A minibinder against the EthD protein

The target is the EthD protein from Bordetella ansorpii.

Target sequence: MIKHISLINRHQNESVADFRAYWLNVHSQLVKGALPGLRKYVANFPVDVSDSEPLASGRHLSCDAIVELHFDSLDALKAAIRSPDWQSEKRKASSARLMELSLNQYMIAEEVSISLDA

Starting binder sequence: SRLFSAEDEENAGRIFAEYALKILSDHMDKDDYERIKEELKDADDEEALDILKRMSRIFRSDEKSSEIFYRALGAVGRLFSTKVFMQLLDRLQ

The predicted pose of the binder on its target:
Amino acid sequence: MIKHISLINRHQNESVADFRAYWLNVHSQLVKGALPGLRKYVANFPVDVSDSEPLASGRHLSCDAIVELHFDSLDALKAAIRSPDWQSEKRKASSARLMELSLNQYMIAEEVSISLDA
Amino acid sequence: SRLFSAEDEENAGRIFAEYALKILSDHMDKDDYERIKEELKDADDEEALDILKRMSRIFRSDEKSSEIFYRALGAVGRLFSTKVFMQLLDRLQ
Repeated sequence: MIKHISLINRHQNESVADFRAYWLNVHSQLVKGALPGLRKYVANFPVDVSDSEPLASGRHLSCDAIVELHFDSLDALKAAIRSPDWQSEKRKASSARLMELSLNQYMIAEEVSISLDA
Repeated sequence: SRLFSAEDEENAGRIFAEYALKILSDHMDKDDYERIKEELKDADDEEALDILKRMSRIFRSDEKSSEIFYRALGAVGRLFSTKVFMQLLDRLQ
């Protein structure tokens, strides 16, 4: 249970609505077809809570979205990113259309589920 | 902001290549730029995309150079409708 987690940002002068529409309607189809072994694909969009009481300590993340790509193992992730479709000009150009690549941050995380059972 | 019209869609490949070259010009040797600009001058739509495809070779030397190329394609792609942009990318394959 390995996750590739990315913090991504839209381009300057692009609306949030256009950013989300391109990702969900176009870019996501390229990603789904390009990553063999992808188990789950999640887009996390910020929810505006500016008129709420603080919901946690600390500061809000200042990214436009968090992307999760789930794989069975690190080896599965490594094999997936080597696929020809993932390395293709089409997929890379689409990623550059979606997000400002110079602002990307990512981690590779191990998912550990903590049981809620007594 | 500006999307190209239906008439521009018949010349989408030429427009795409010209705008990409303009962005990439800051990252290439002046002689390469002038040669490619001259080739595009009389290129039809399909020839223009072939020129852009060959232009990618200038930028394949490492990951940083390759990223400059794909960022230019992405930036120009924002000027087209999604449908036309995907068609252009398919034609570049």

All structures and effects on binding described here are computed, not measured.

1. What happens when the binder takes Tyr70His and Gly77Met in helix 4, together with Met86Ala in helix 5? Predicted binding is greatly reduced. In the parent, Tyr70 rests against the target's Glu89 and Lys92, Gly77 grazes its Arg97, and Met86 covers its Val26. The mutant has no reliable placement on the target. Crowding at 77 or lost packing at 86 could be responsible, but the three mutations cannot be separated.

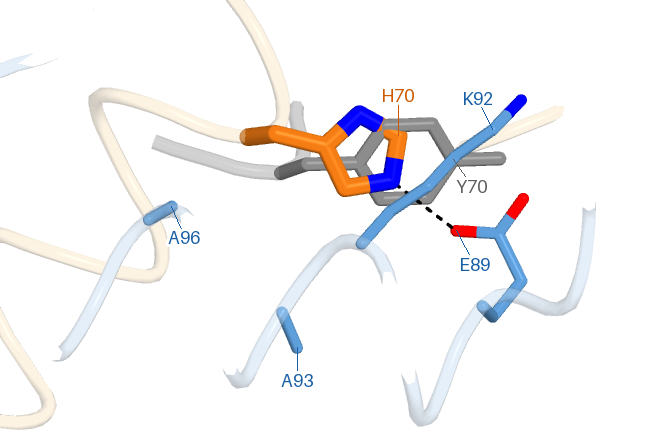
Tyr70His near the target's Glu89, Lys92, Ala93 and Ala96, with the old side chain gray, the new one orange and target residues blue. These views use one predicted model apiece and draw its polar contacts as dashes; the text goes by what most predictions agree on, which may be fewer bonds.

2. How does Arg71Leu, in the binder's helix 4, fare? Predicted binding is essentially unchanged, and the parent stays. Arginine's salt bridge to the target's Glu100 gives way to leucine packing against its Leu101. Elsewhere, binder Tyr70 gains a hydrogen bond to target Glu89 and contact with Ala93, while binder Arg60 loses its salt bridge to Glu89. These gains and losses may roughly cancel.

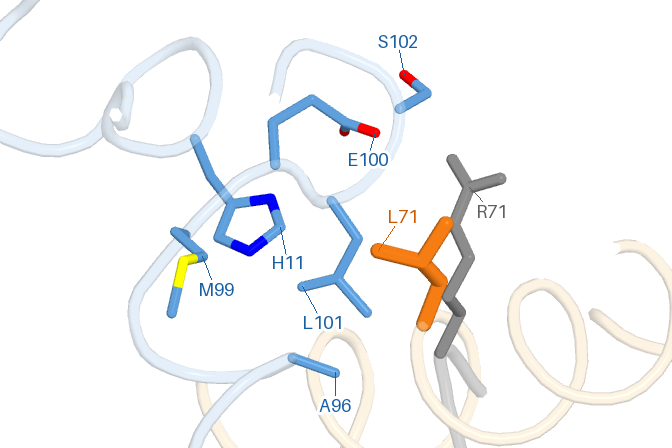
Arg71Leu with the target's His11, Ala96, Met99, Glu100, Leu101 and Ser102.

3. What does Met86Trp do in helix 5? It is predicted to be severely damaging. The parent's flexible methionine lies against the target's Val26, whereas with tryptophan no dependable complex emerges. The large, rigid ring is probably too much for that space.

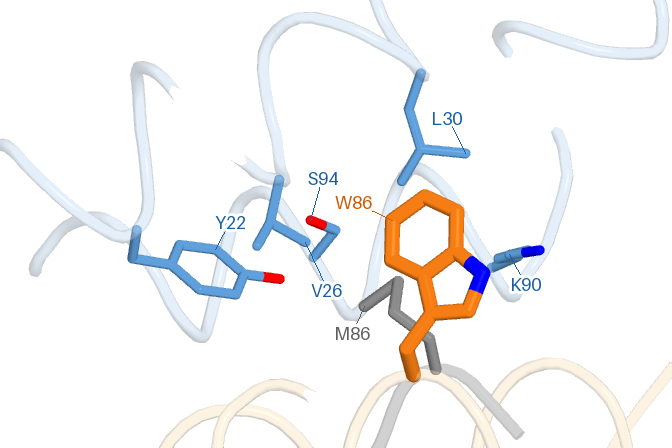
Met86Trp beside the target's Tyr22, Val26, Leu30, Lys90 and Ser94.

4. And Gln93Leu, at the binder's last residue? This is expected to reduce affinity sharply. Glutamine only brushes the target's Ser88 and Lys90, yet the mutant's position on the target becomes uncertain. A hydrophobic side chain may suit these polar neighbors poorly, but such faint contacts do not explain so large an effect.

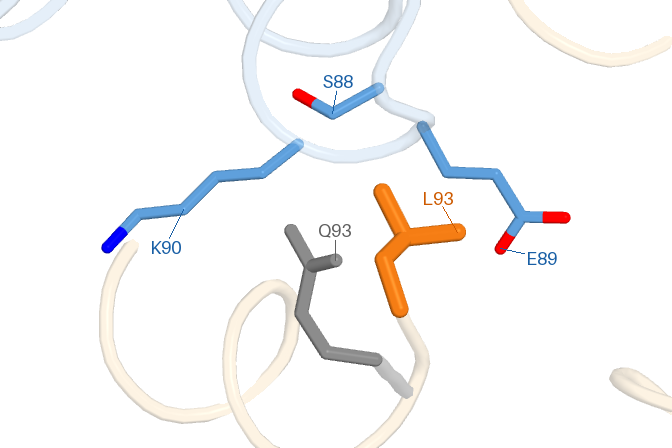
Gln93Leu, laid onto the parent's pose, near the target's Ser88, Glu89 and Lys90.

5. What follows from Arg78Glu in helix 4, paired with Gln93Ser? The mutant underperforms badly in silico and finds no well-defined binding position. The parent's Arg78 lies against the target's His11 and Arg97 and hydrogen-bonds to the backbone of its Gln12. Glutamate would remove a clash of like charges with Arg97, but it is shorter and cannot donate that hydrogen bond. Position 93 has already proved sensitive, so either mutation could be at fault.

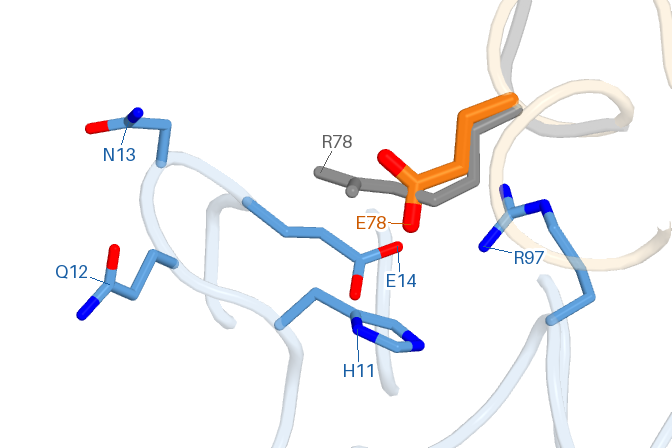
Arg78Glu, laid onto the parent's pose, with the target's His11, Gln12, Asn13, Glu14 and Arg97.

6. Suppose Arg71Leu is combined with Ile51Val in helix 3: what then? Predicted binding is reduced. Leu71 again trades the salt bridge with the target's Glu100 for contact with its Leu101, this time without gains elsewhere. Position 51 has no lasting contact with the target in either form, so any effect of the valine is presumably indirect.

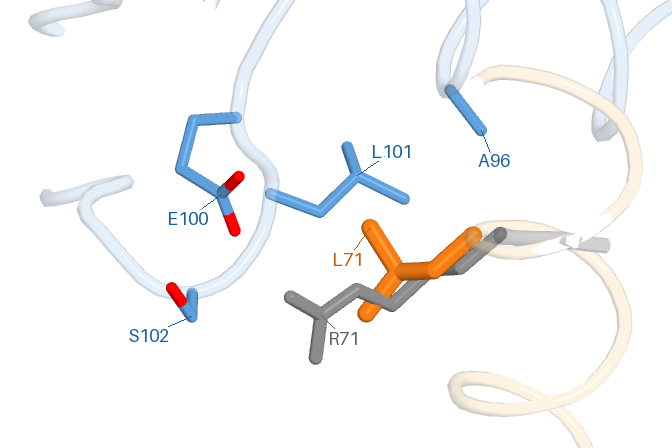
Arg71Leu with the target's Ala96, Glu100, Leu101 and Ser102.

7. How do Leu92Tyr and Gln93Thr, at the end of helix 5 and just beyond it, affect the binder? They are predicted to weaken binding. Where leucine only skimmed the target's Glu89, tyrosine packs against it and forms a hydrogen bond. Thr93 meets the target's Glu89 and Lys90, and binder Arg71 adds contact with target Leu101. These additions do not explain the decline, and they show that more contact need not mean a better prediction.

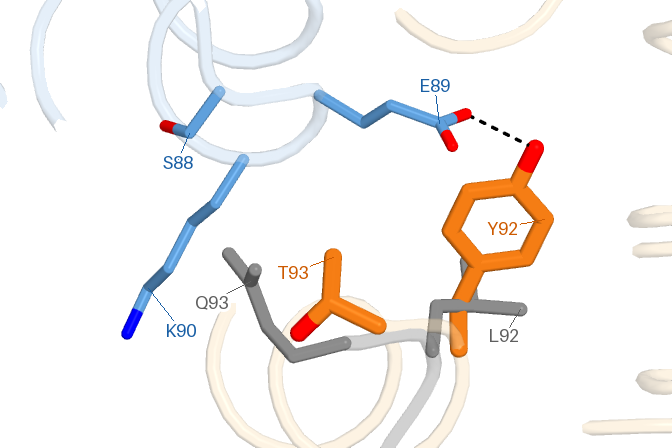
Gln93Thr and Leu92Tyr beside the target's Ser88, Glu89 and Lys90.

8. What about Ser25Ala in helix 1, with Leu88Ile and Leu92Met in helix 5? Predicted binding is improved, and this mutant becomes the parent. None of the three new side chains stays in touch with the target, and position 92 even gives up its faint contact with target Glu89. Alanine favors helices more than serine does, so the benefit may lie within the binder's fold, though no single mutation can be credited.

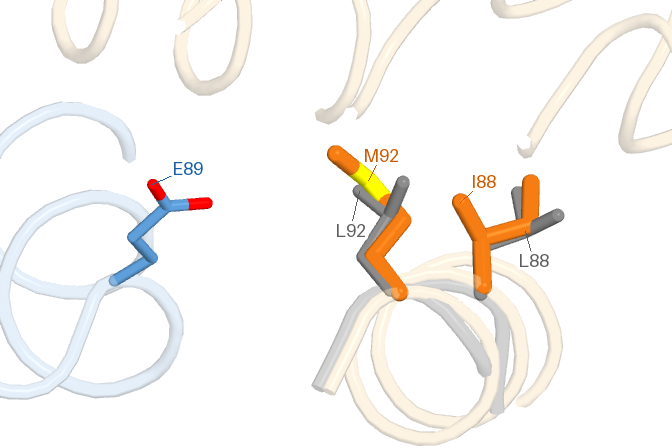
Leu92Met and Leu88Ile, shown with the target's Glu89.

9. What comes of Lys53Arg in helix 3 together with Tyr70His? The pair is expected to enhance affinity, and both are carried forward. Histidine keeps tyrosine's packing against the target's Glu89 and Lys92 and adds a hydrogen bond to Glu89, plausibly because its compact ring puts a donor within reach of the carboxylate. Arg53 has no persistent target contact, and binder Gln93 loses contact with target Lys90. His70 is the likelier contributor, although it is not tested alone. The result also suggests that the first mutant suffered from its changes at 77 or 86.

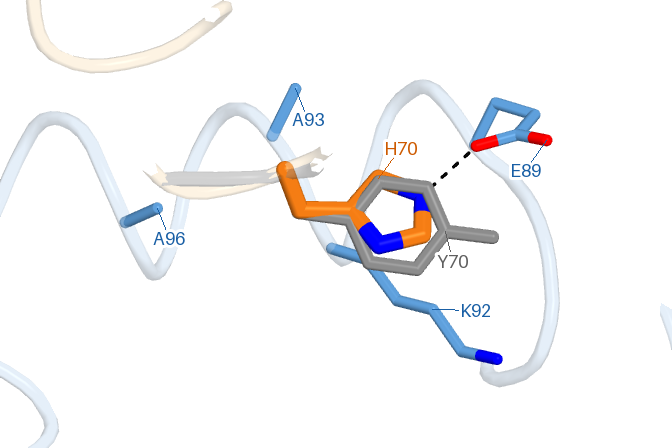
Tyr70His with the target's Glu89, Lys92, Ala93 and Ala96.

10. Where does Ser56Arg, in helix 3, lead? It underperforms the parent in silico. Serine hydrogen-bonds to the target's Glu89, whereas arginine merely lies against it, forming no salt bridge despite the opposite charge. Binder Thr82 also loses contact with target Tyr22. Giving up a polar bond without replacing it is a likely cost.

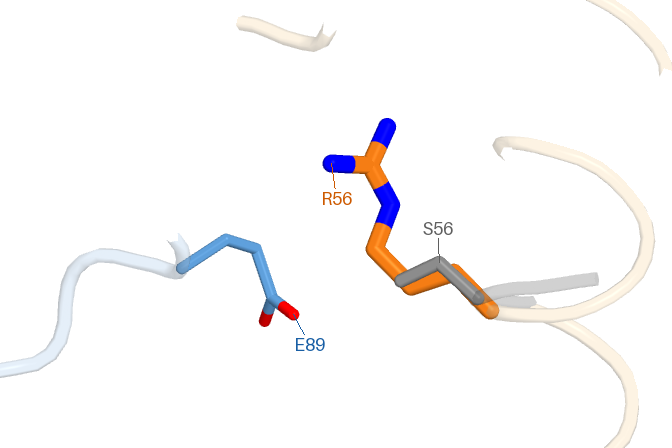
Ser56Arg next to the target's Glu89.

11. How does Arg71Leu behave alone on the current parent? Here it is predicted to weaken binding. Once more the salt bridge to the target's Glu100 is exchanged for packing against its Leu101. When this swap was neutral, binder residue 70 gained a hydrogen bond to target Glu89. His70 already makes that bond, so perhaps nothing is left to offset the loss.

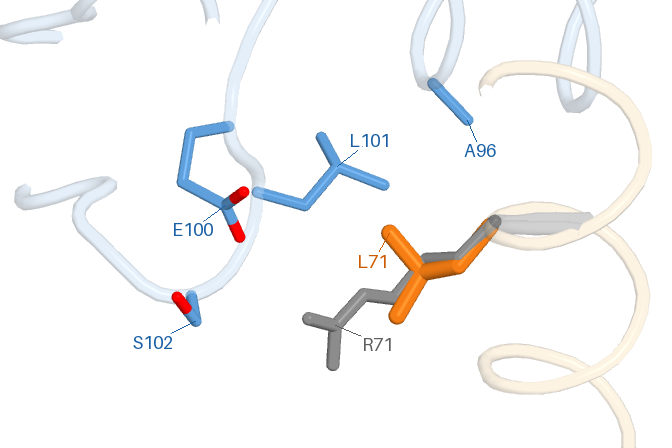
Arg71Leu beside the target's Ala96, Glu100, Leu101 and Ser102.

12. What is the effect of Ser66Thr and Gly74Phe in helix 4, plus Met86Ile? Predicted binding is drastically reduced, and the mutant cannot be placed with confidence. In the parent, Ser66 just reaches the target's Lys92, Met86 sits against its Val26, and Gly74 passes close to its Ala93, Ala96 and Arg97. A phenyl ring at 74 could force the helices apart, though the branched side chains at 66 and 86 may also fit poorly.

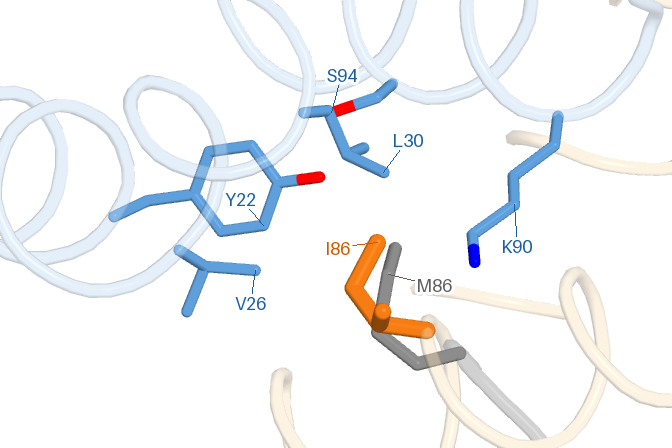
Met86Ile with the target's Tyr22, Val26, Leu30, Lys90 and Ser94.

13. How does the binder respond to Phe69Gln in helix 4? The mutation is predicted to be highly damaging. Both side chains make only glancing contact with the target's Glu89, but binder Ser56 loses its hydrogen bond to that glutamate, while binder Arg60 now packs against it. Phenylalanine may brace the binder's helices so that its neighbors present their polar groups well.

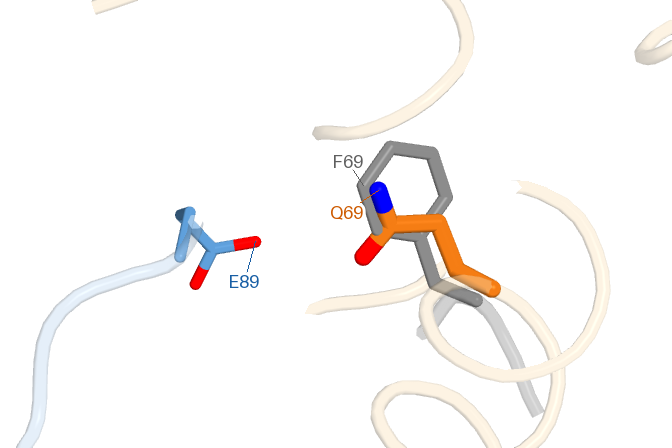
Phe69Gln near the target's Glu89.

14. And Phe85Gly, in helix 5? It is expected to reduce affinity greatly. The parent's ring lies against the target's Ala93 and Arg97, and without it the modelled complex is no longer trustworthy. Glycine probably leaves a gap in the interface and may loosen the helix too.

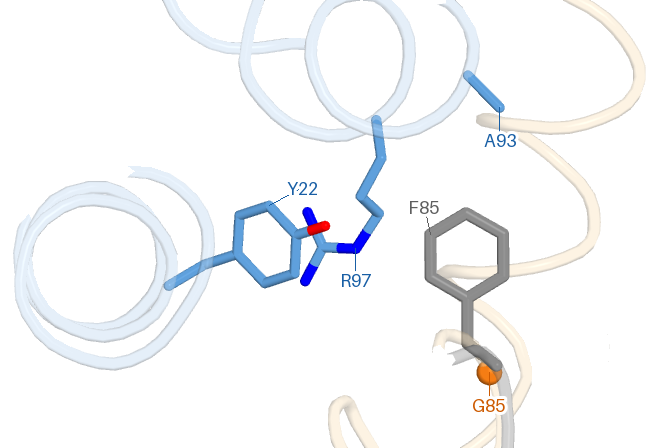
Phe85Gly, laid onto the parent's pose, with the target's Tyr22, Ala93 and Arg97.

15. What does Thr82Pro bring, near the start of helix 5? It is predicted to be advantageous and joins the parent. Proline meets the same target residues as threonine, Tyr22 and Val26, so new partners do not explain the gain. Its nonpolar ring may suit this hydrophobic patch better, and proline, although disruptive in mid-helix, can steady a first turn.

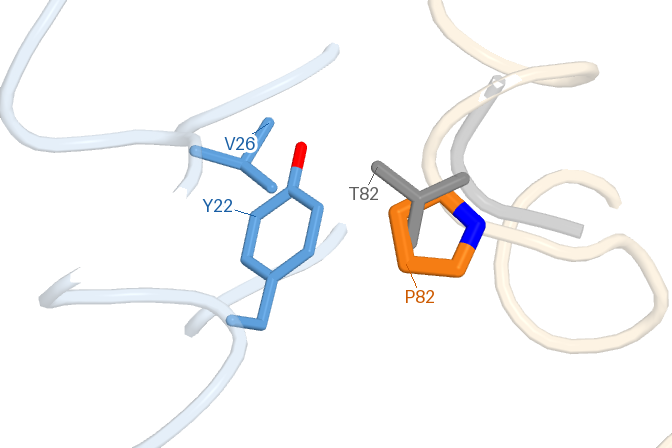
Thr82Pro beside the target's Tyr22 and Val26.

16. What if Ser56Arg is now paired with Leu3Lys, in the binder's opening loop? Predicted binding is about the same, and the parent is kept. This time Arg56 replaces serine's hydrogen bond with both packing and a salt bridge to the target's Glu89, and the backbone of binder Gly77 gains a hydrogen bond to target Arg97. Position 3 makes no regular target contact. Arginine at 56 seems to break even when it actually pairs with the glutamate.

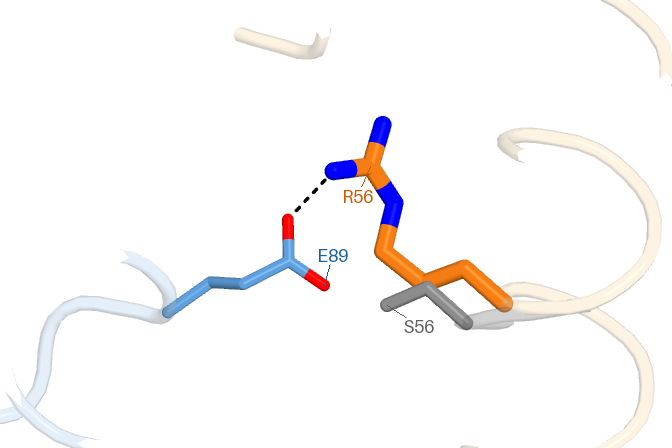
Ser56Arg with the target's Glu89.

17. How do the loop mutations His27Asn and Asp44Ser fare alongside Met86Leu? They are predicted to be tolerated, with no real gain, and are not kept. Neither loop position engages the target consistently. Leu86 retains contact with the target's Val26 but exchanges Leu30 for Lys90. The backbones of binder Gly77 and Phe80 gain hydrogen bonds to target Arg97, and binder Phe85 shifts from target Tyr22 to Ser94. Leucine, close to methionine in size and greasiness, appears to be a workable substitute.

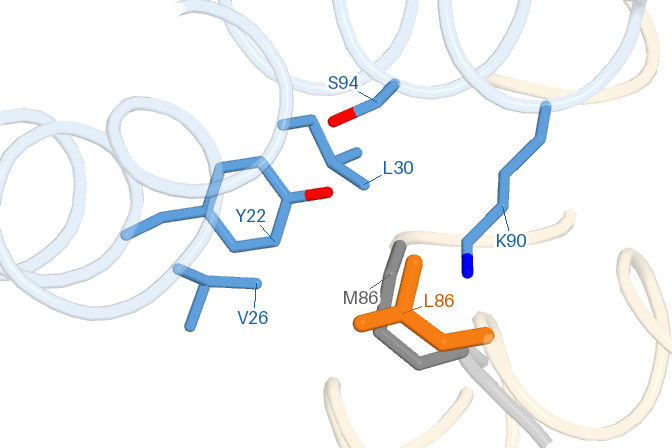
Met86Leu with the target's Tyr22, Val26, Leu30, Lys90 and Ser94.

18. What does Ile15Lys do in helix 1? Predicted binding is effectively unchanged, so the parent stands. Neither side chain holds any contact with the target, which probably explains why a switch from hydrophobic to charged matters so little.

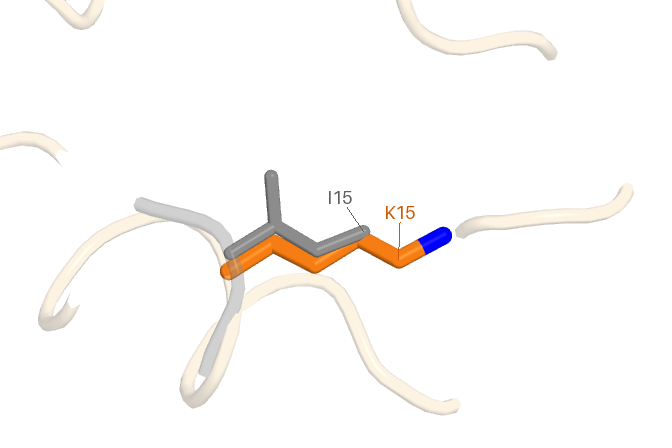
Ile15Lys, with no target residue close enough to be drawn.

The best design overall is the Thr82Pro mutant, which also carries Ser25Ala, Lys53Arg, Tyr70His, Leu88Ile and Leu92Met. It far outperforms the starting binder in silico, and its interface is predicted with confidence.

Final binder sequence: SRLFSAEDEENAGRIFAEYALKILADHMDKDDYERIKEELKDADDEEALDILRRMSRIFRSDEKSSEIFHRALGAVGRLFSPKVFMQILDRMQ

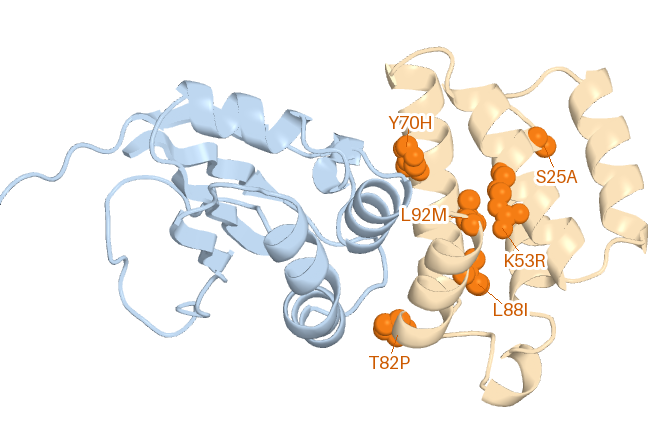
The whole final complex, with the target pale blue, the binder pale orange and the side chains that differ from the start as orange spheres.

So what does this target want from a binder? The predictions favor nonpolar side chains over the target's Tyr22, Val26, Leu30 and Ala93. On the binder, that means proline at 82, phenylalanine at 85 (which also lies against target Arg97), and methionine or perhaps leucine at 86. Binder Leu73 and Leu89, never varied here, add packing against target Ala93.

Around this patch, the predictions favor well-placed polar partners. The target's Glu89 takes hydrogen bonds from binder Ser56 and His70 and a salt bridge from Arg60. Binder Arg71 pairs with target Glu100, binder Asp90 pairs with target Lys90, and binder Arg78 rests against target His11 and Arg97.

The predictions argue against tryptophan at binder position 86, glycine at 85, glutamine at 69 and leucine at 93, and they show no advantage for leucine at 71 or arginine at 56. Bulk in place of Gly74 or Gly77 and a charge reversal at 78 also look risky, though each is tested only alongside other mutations.